Client: My target is the putative Se/S carrier protein-like domain-containing protein from Clostridiales bacterium: MKNNLILLRSITYAYKARDYLSRRGINVSVMRTPAAFTKCGCGYSIRVRQDAELVAEMLERIGIKVVGIERVD

My starting design is an 87-residue minibinder: MSIEEFLDELFEKLFDILEEEVPDEKIRDMIMYIIYMYMLGRVENYDDFLKALNSSELQKKLEKEKGVSPKEAKKVLKKLVKKMKAQ

Modelled complex:
């Protein structure tokens, strides 16, 4: 099972992203970014099971900057 | 400080409190999401924020979610208000 973290700058951006994606049928969860990945100023992440690149592209389109994508497994 | 930065600070504190008070990650995430949705367009200052946390409307929205009883919703919101004020 693959889990991907989409790294985001703030907690409110994370919940904005979750709301946007939910309206499009994509359910994600918000979590604190693991310490190993936080050096880029990205304290909060959304966890997606697949298609993280597509999800990141969707978020960028609505003005939510994606700091990075990391695999956790 | 912009309203976005203001809300970020408040929501970071809420997240910290919920990590201590609600062990289940799924329930924490759900509570944060409902609070976020409720506060959109409703909160411009700290007084608005506290009023929103104390509102019966927010409590009812939490009670409708799986895994959160009416007693748990009331308890969590009271704890959030108490800990936010202690700052």
């Amino acid at each position: 099972m693959k889990n991907n973290l989409i790294l985001l700058r703030s907690i409110t951006y994370a919940y904005k992203a979750r709301d946007y994606l939910s309206r499009r049928g994509i359910n994600v969860s918000v979590m604190r970014t693991p310490a190993a990945f936080t050096k880029c100023g990205c304290g909060y992440s959304i966890r997606v099971r697949q298609d993280a690149e597509l999800v990141a592209e969707m978020l960028e389109r609505i003005g939510i900057k994606v700091v990075g994508i990391e695999r956790v497994d | 400080m912009s309203i976005e930065e203001f809300l970020d600070e408040l929501f970071e504190k809420l997240f910290d409190i919920l990590e201590e008070e609600v062990p289940d990650e799924k329930i924490r995430d759900m509570i944060m999401y409902i609070i976020y949705m409720y506060m959109l367009g409703r909160v411009e200052n700290y007084d608005d924020f506290l009023k929103a946390l104390n509102s019966s409307e927010l409590q009812k929205k939490l009670e409708k979610e799986k895994g959160v009883s009416p007693k748990e919703a009331k308890k969590v919101l009271k704890k959030l208000v108490k800990k936010m004020k202690a700052q």

Where do they meet?

Consultant: Binder helices 1 and 2 cover the target helix bearing I11, T12, Y15, R18 and D19, and strand residues including V30, R32, Y44 and R47. Every structure and binding effect here is computed, not measured. Each candidate modifies the template, the best design so far.

Client: What do E12->P and D29->P do to binding?

Consultant: They greatly weaken predicted binding. In the template, binder E12 rests on target Y44, while binder D29 pairs with target R18 and hydrogen-bonds to target Y15 and the V30 backbone. The candidate has no reliable placement; proline may distort both helices.

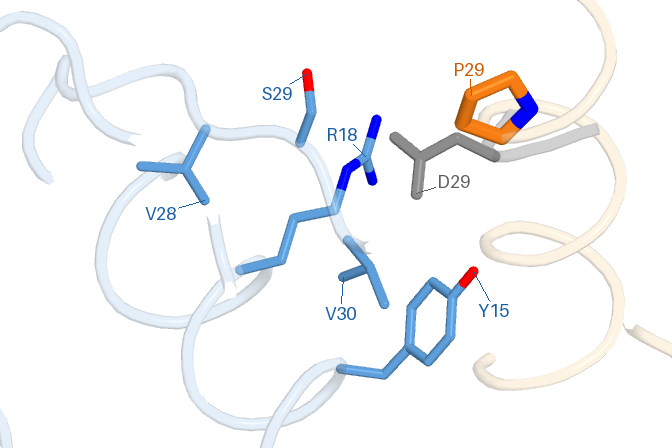
D29->P near target Y15, R18 and V30, with the old side chain gray, the new orange and target residues blue. Here and below, any dashes link polar atoms that lie close in one sampled model; the text goes by what most predictions agree on, which may be fewer bonds.

Client: Your verdict on E25->W with D29->V: tighter, looser or the same?

Consultant: Far looser in prediction, with no convincing docked arrangement. These hydrophobic replacements in helix 2 cannot keep the salt bridges to target R47 and R18, respectively.

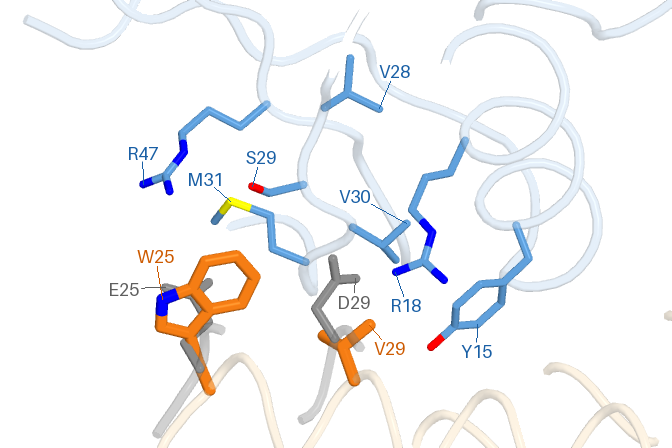
D29->V and E25->W near target Y15, R18 and R47.

Client: Is D8->N with Y33->F likely to gain or lose affinity?

Consultant: Likely to gain, so this becomes the template. Binder N8 keeps its predecessor's hydrogen bonds to target T12 and adds one to the target's I11 backbone. Binder F33 still lies against target Y15, R18 and D19, but loses the hydroxyl that bonds to D19. Either change could be responsible.

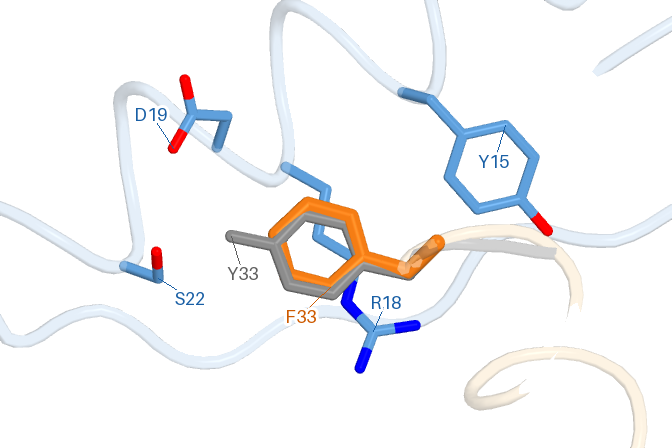
Y33->F beside target Y15, R18 and D19.

Client: Is binding lower or higher after E19->Q and E25->D?

Consultant: Much lower, as modelled. Neutral Q19 only grazes target R32, and the shorter D25 no longer holds target R47. Losing one or both salt bridges probably explains it.

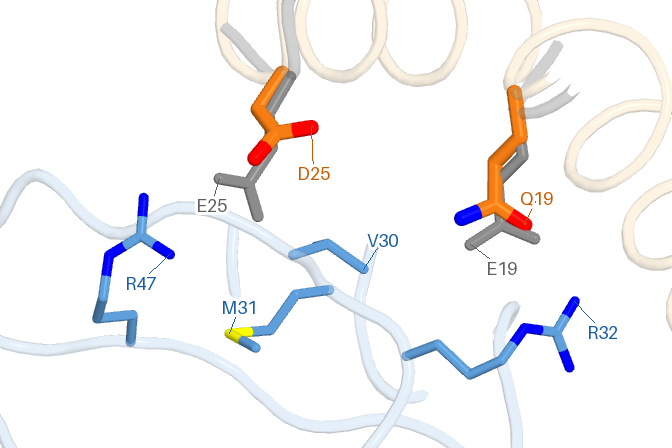
E19->Q and E25->D near target R32 and R47.

Client: Do F15->W and D29->L make the binder less effective?

Consultant: Yes, far less by prediction, and its placement becomes uncertain. In the template, F15 nestles among target I11, M31, R32 and Y44. Tryptophan adds bulk there, while leucine cannot reproduce binder D29's polar side-chain contacts.

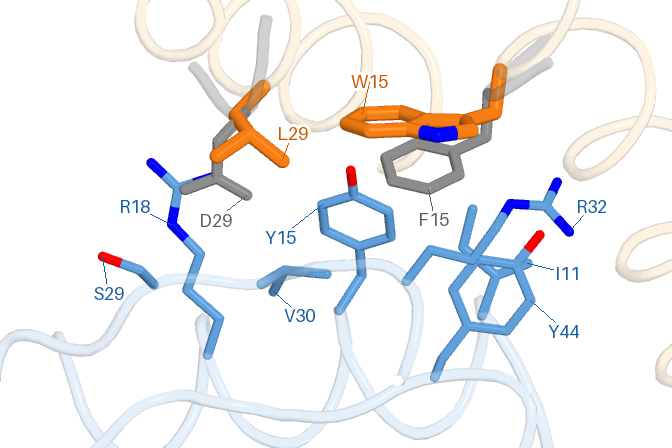
F15->W and D29->L near target I11, R18 and Y44.

Client: Is N8->D with E25->A stronger or weaker than the template?

Consultant: Neither; predicted binding is equivalent, and the template stays. The bond to the target's I11 backbone and the bridge to target R47 both disappear, suggesting neither is essential. That points toward E19->Q as the costly change in its earlier pair.

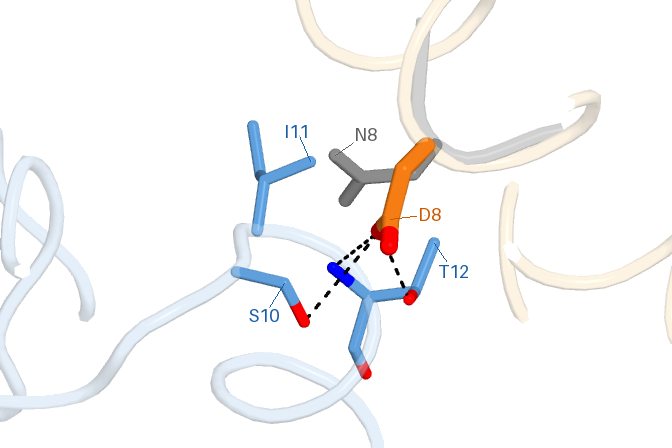
N8->D beside target S10, I11 and T12.

Client: What happens to binding with E19->D and F33->Y?

Consultant: It is predicted to weaken. Shortening binder E19 breaks its bridge to target R32. Binder Y33 regains the hydrogen bond to target D19, while binder D29 loses its backbone bond to target R18. The broken bridge is a plausible cause, though not isolated.

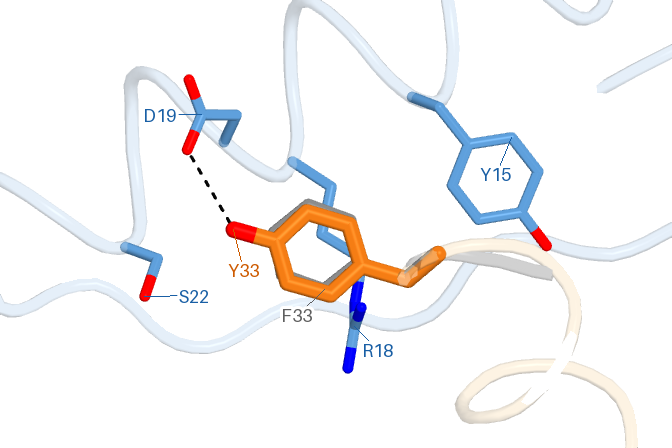
F33->Y beside target Y15, R18 and D19.

Client: Tighter, looser or the same with E25->Y and F33->E?

Consultant: About the same in prediction. Binder Y25 trades the target R47 bridge for contact with target S29. Binder E33 pairs with target R18 but sits near the target's acidic D19, so attraction and repulsion may cancel.

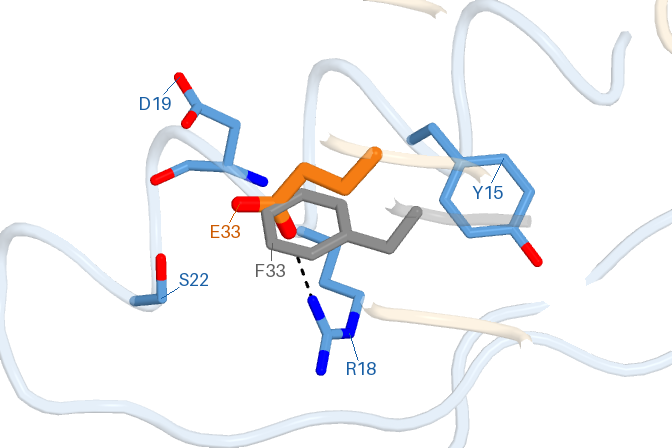
F33->E beside target R18 and D19.

Client: Should affinity rise or fall with M37->R and K79->I?

Consultant: It is expected to rise, and both changes enter the template. Binder R37 keeps methionine's contact with target D19 and adds a salt bridge, while binder M32 now reaches target I11. Position 79, in helix 5, makes no lasting target contact either way, so arginine seems the likelier contributor.

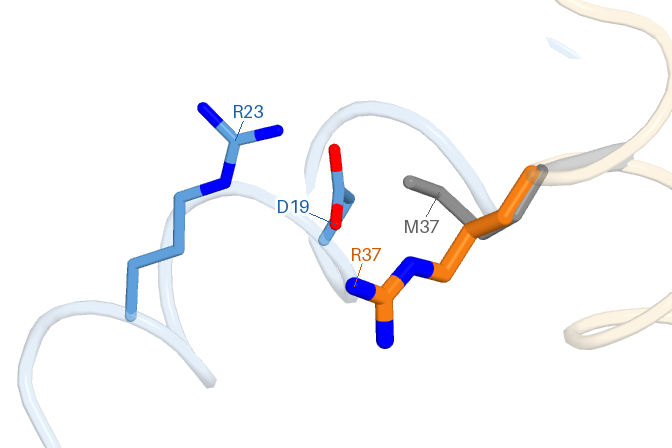
M37->R near target D19 and R23.

Client: Do F11->Y and E25->R leave binding lower or higher?

Consultant: Lower, as computed. The binder's ring at 11 shifts from target T12 to I11, and binder M32 loses touch with that isoleucine. Binder R25 puts a positive charge beside target R47, probably turning attraction into repulsion.

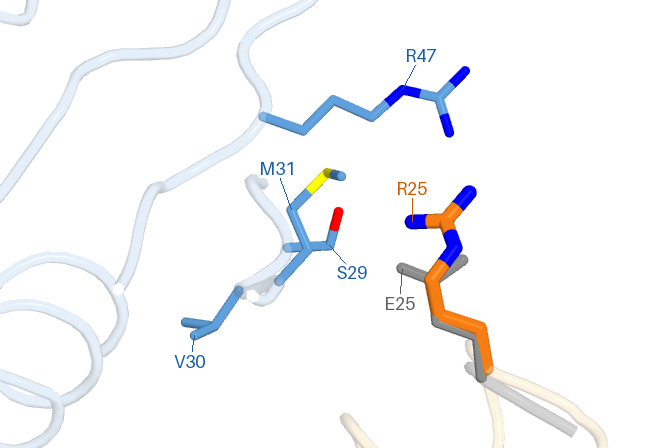
E25->R near target S29 and R47.

Client: Is the binder less effective with M32->L and L40->K?

Consultant: No, about equally effective in prediction. Binder L32 keeps target Y15 but loses target I11. In a binder loop, K40 turns a glancing contact with target D19 into a salt bridge, perhaps offset by the nearby positive charge of target R23.

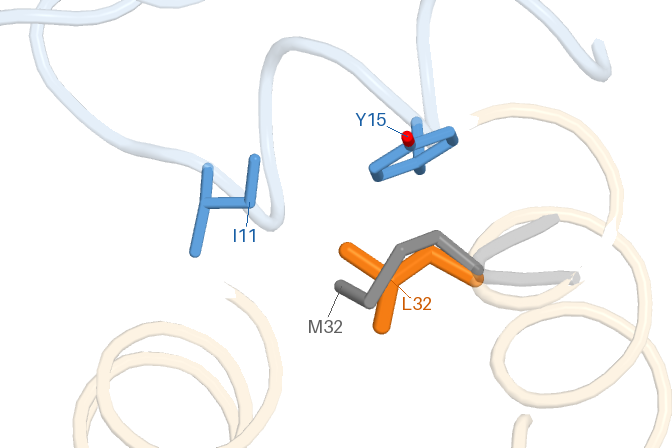
M32->L beside target I11 and Y15.

Client: Do E25->K and Y36->L give a stronger binder or a weaker one?

Consultant: A much weaker one, as modelled. Binder K25 swaps the target R47 bridge for a bond to the target's V30 backbone. Binder Y36 lies along target Y15 and K16, whereas leucine touches target T12 and Y15. Binder N8 and F11 also lose their packing against target T12, suggesting a wider disturbance.

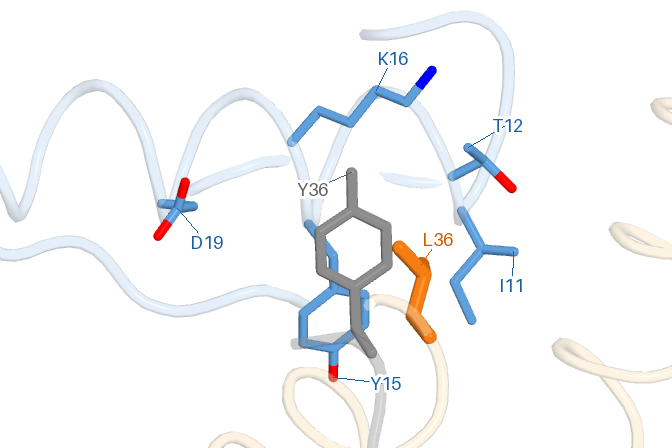
Y36->L near target T12, Y15 and K16.

Client: How do E12->Q and E25->A affect binding?

Consultant: Predicted binding holds steady. Binder Q12 stays against target Y44 and also meets target I11, so charge seems unnecessary there. Alanine again gives up the target R47 bridge without evident cost.

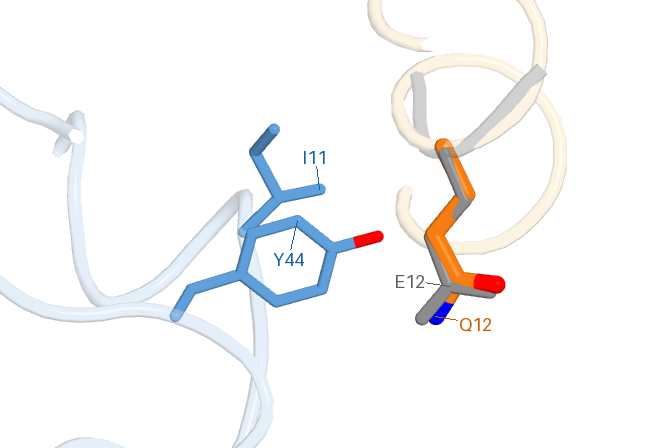
E12->Q beside target I11 and Y44.

Client: What is the verdict on N8->S with D29->Y?

Consultant: Far looser by prediction, with no dependable bound structure. Serine may be too short for binder N8's hydrogen bonds, and tyrosine puts an uncharged ring where aspartate pairs with target R18.

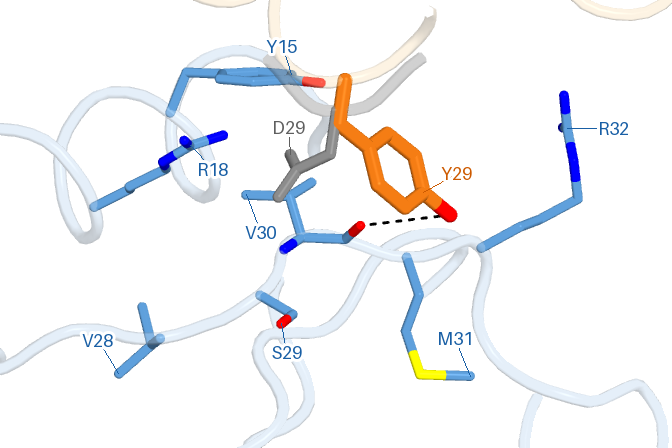
D29->Y near target Y15, R18 and V30.

Client: Would D29->H with Y36->K gain or lose affinity?

Consultant: It is expected to lose a great deal. The new contacts are too uncertain to read, but the binder gives up both the acid facing target R18 and the ring against target Y15 and K16.

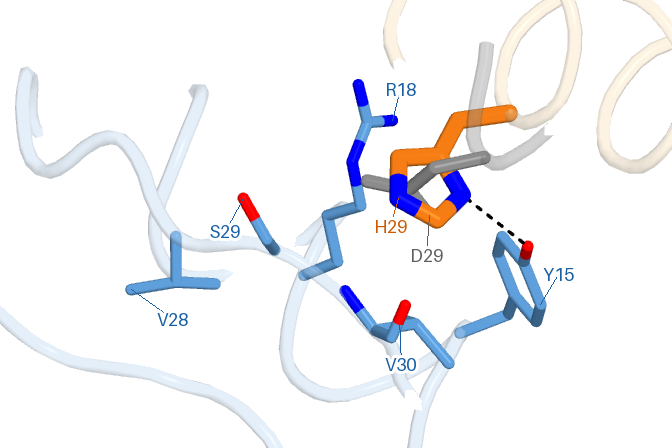
D29->H near target Y15, R18 and S29.

Client: Is binding lower or higher with M30->N and M84->I?

Consultant: Higher in prediction, making this the template. Binder M30 only brushes target R18, whereas asparagine hydrogen-bonds to it. That may explain the gain, though the helix 5 change at 84 could contribute without any steady target contact.

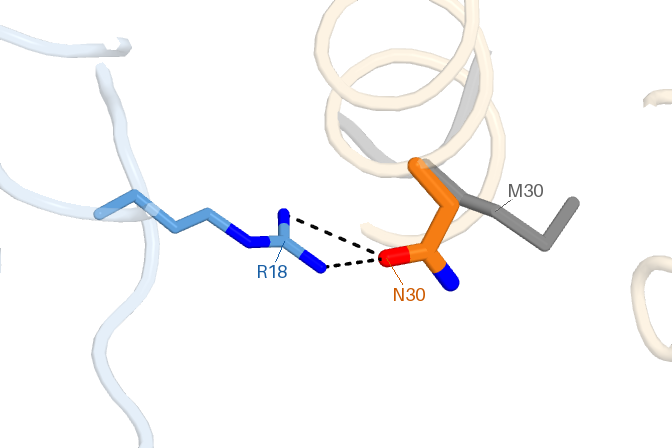
M30->N beside target R18.

Client: Do F15->W and L40->Q make it less effective?

Consultant: No, predicted binding is about equal, and the template stands. Binder W15 keeps phenylalanine's contacts and adds target Y15, V30 and M31, while Q40 loses a faint contact with target D19. The contacts do not explain why broader packing brings no gain. Still, tolerance of tryptophan implicates D29->L in their earlier pairing.

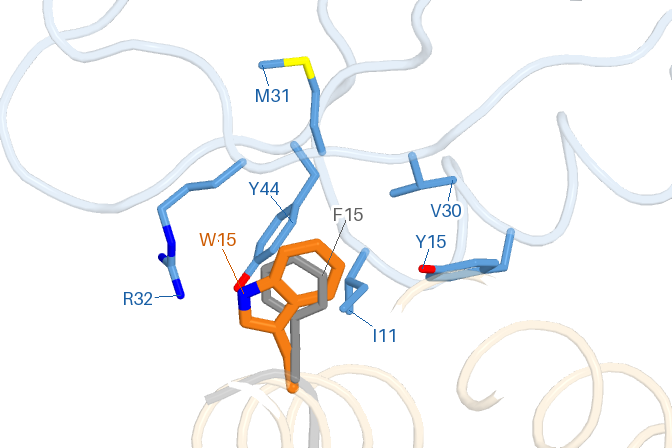
F15->W among target I11, Y15, R32 and Y44.

Client: Which design is best overall?

Consultant: The one carrying D8->N, M30->N, Y33->F, M37->R, K79->I and M84->I, which has a confidently modelled interface and is predicted to bind far better than the start: MSIEEFLNELFEKLFDILEEEVPDEKIRDNIMFIIYRYMLGRVENYDDFLKALNSSELQKKLEKEKGVSPKEAKKVLKILVKKIKAQ

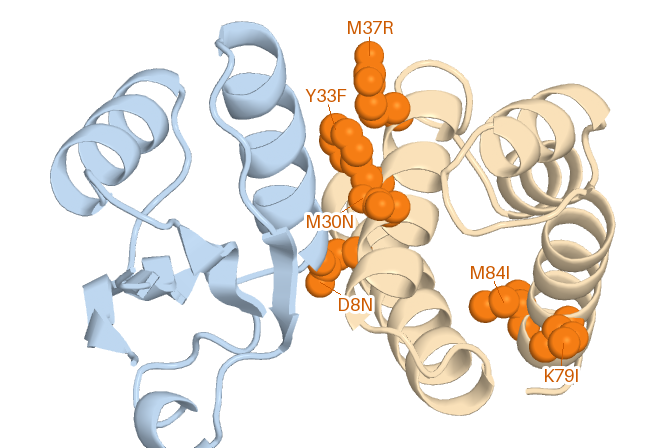
The final complex, with the target pale blue, the binder pale orange and side chains differing from the start as orange spheres.

Client: What does this target want from a binder?

Consultant: The predictions favor aspartate at 29, facing target Y15, R18 and V30. Every candidate replacing it fares far worse, though each carries another change. Elsewhere on helix 2, they favor asparagine at 30 for target R18, arginine at 37 for target D19, and M32, F33 and Y36 around target Y15, although leucine at 32 and glutamate at 33 appear tolerated.

On helix 1, they favor aromatic rings at 11 and 15, asparagine or aspartate at 8 for target T12, and glutamate at 19, long enough to join binder D16 in reaching target R32. The bridge from binder position 25 looks dispensable and is absent from the final interface.

They argue against helical prolines, shortening or neutralizing binder E19, positive charge at 25 and removing the ring at 36. Because the changes come in pairs, each of these preferences remains an inference.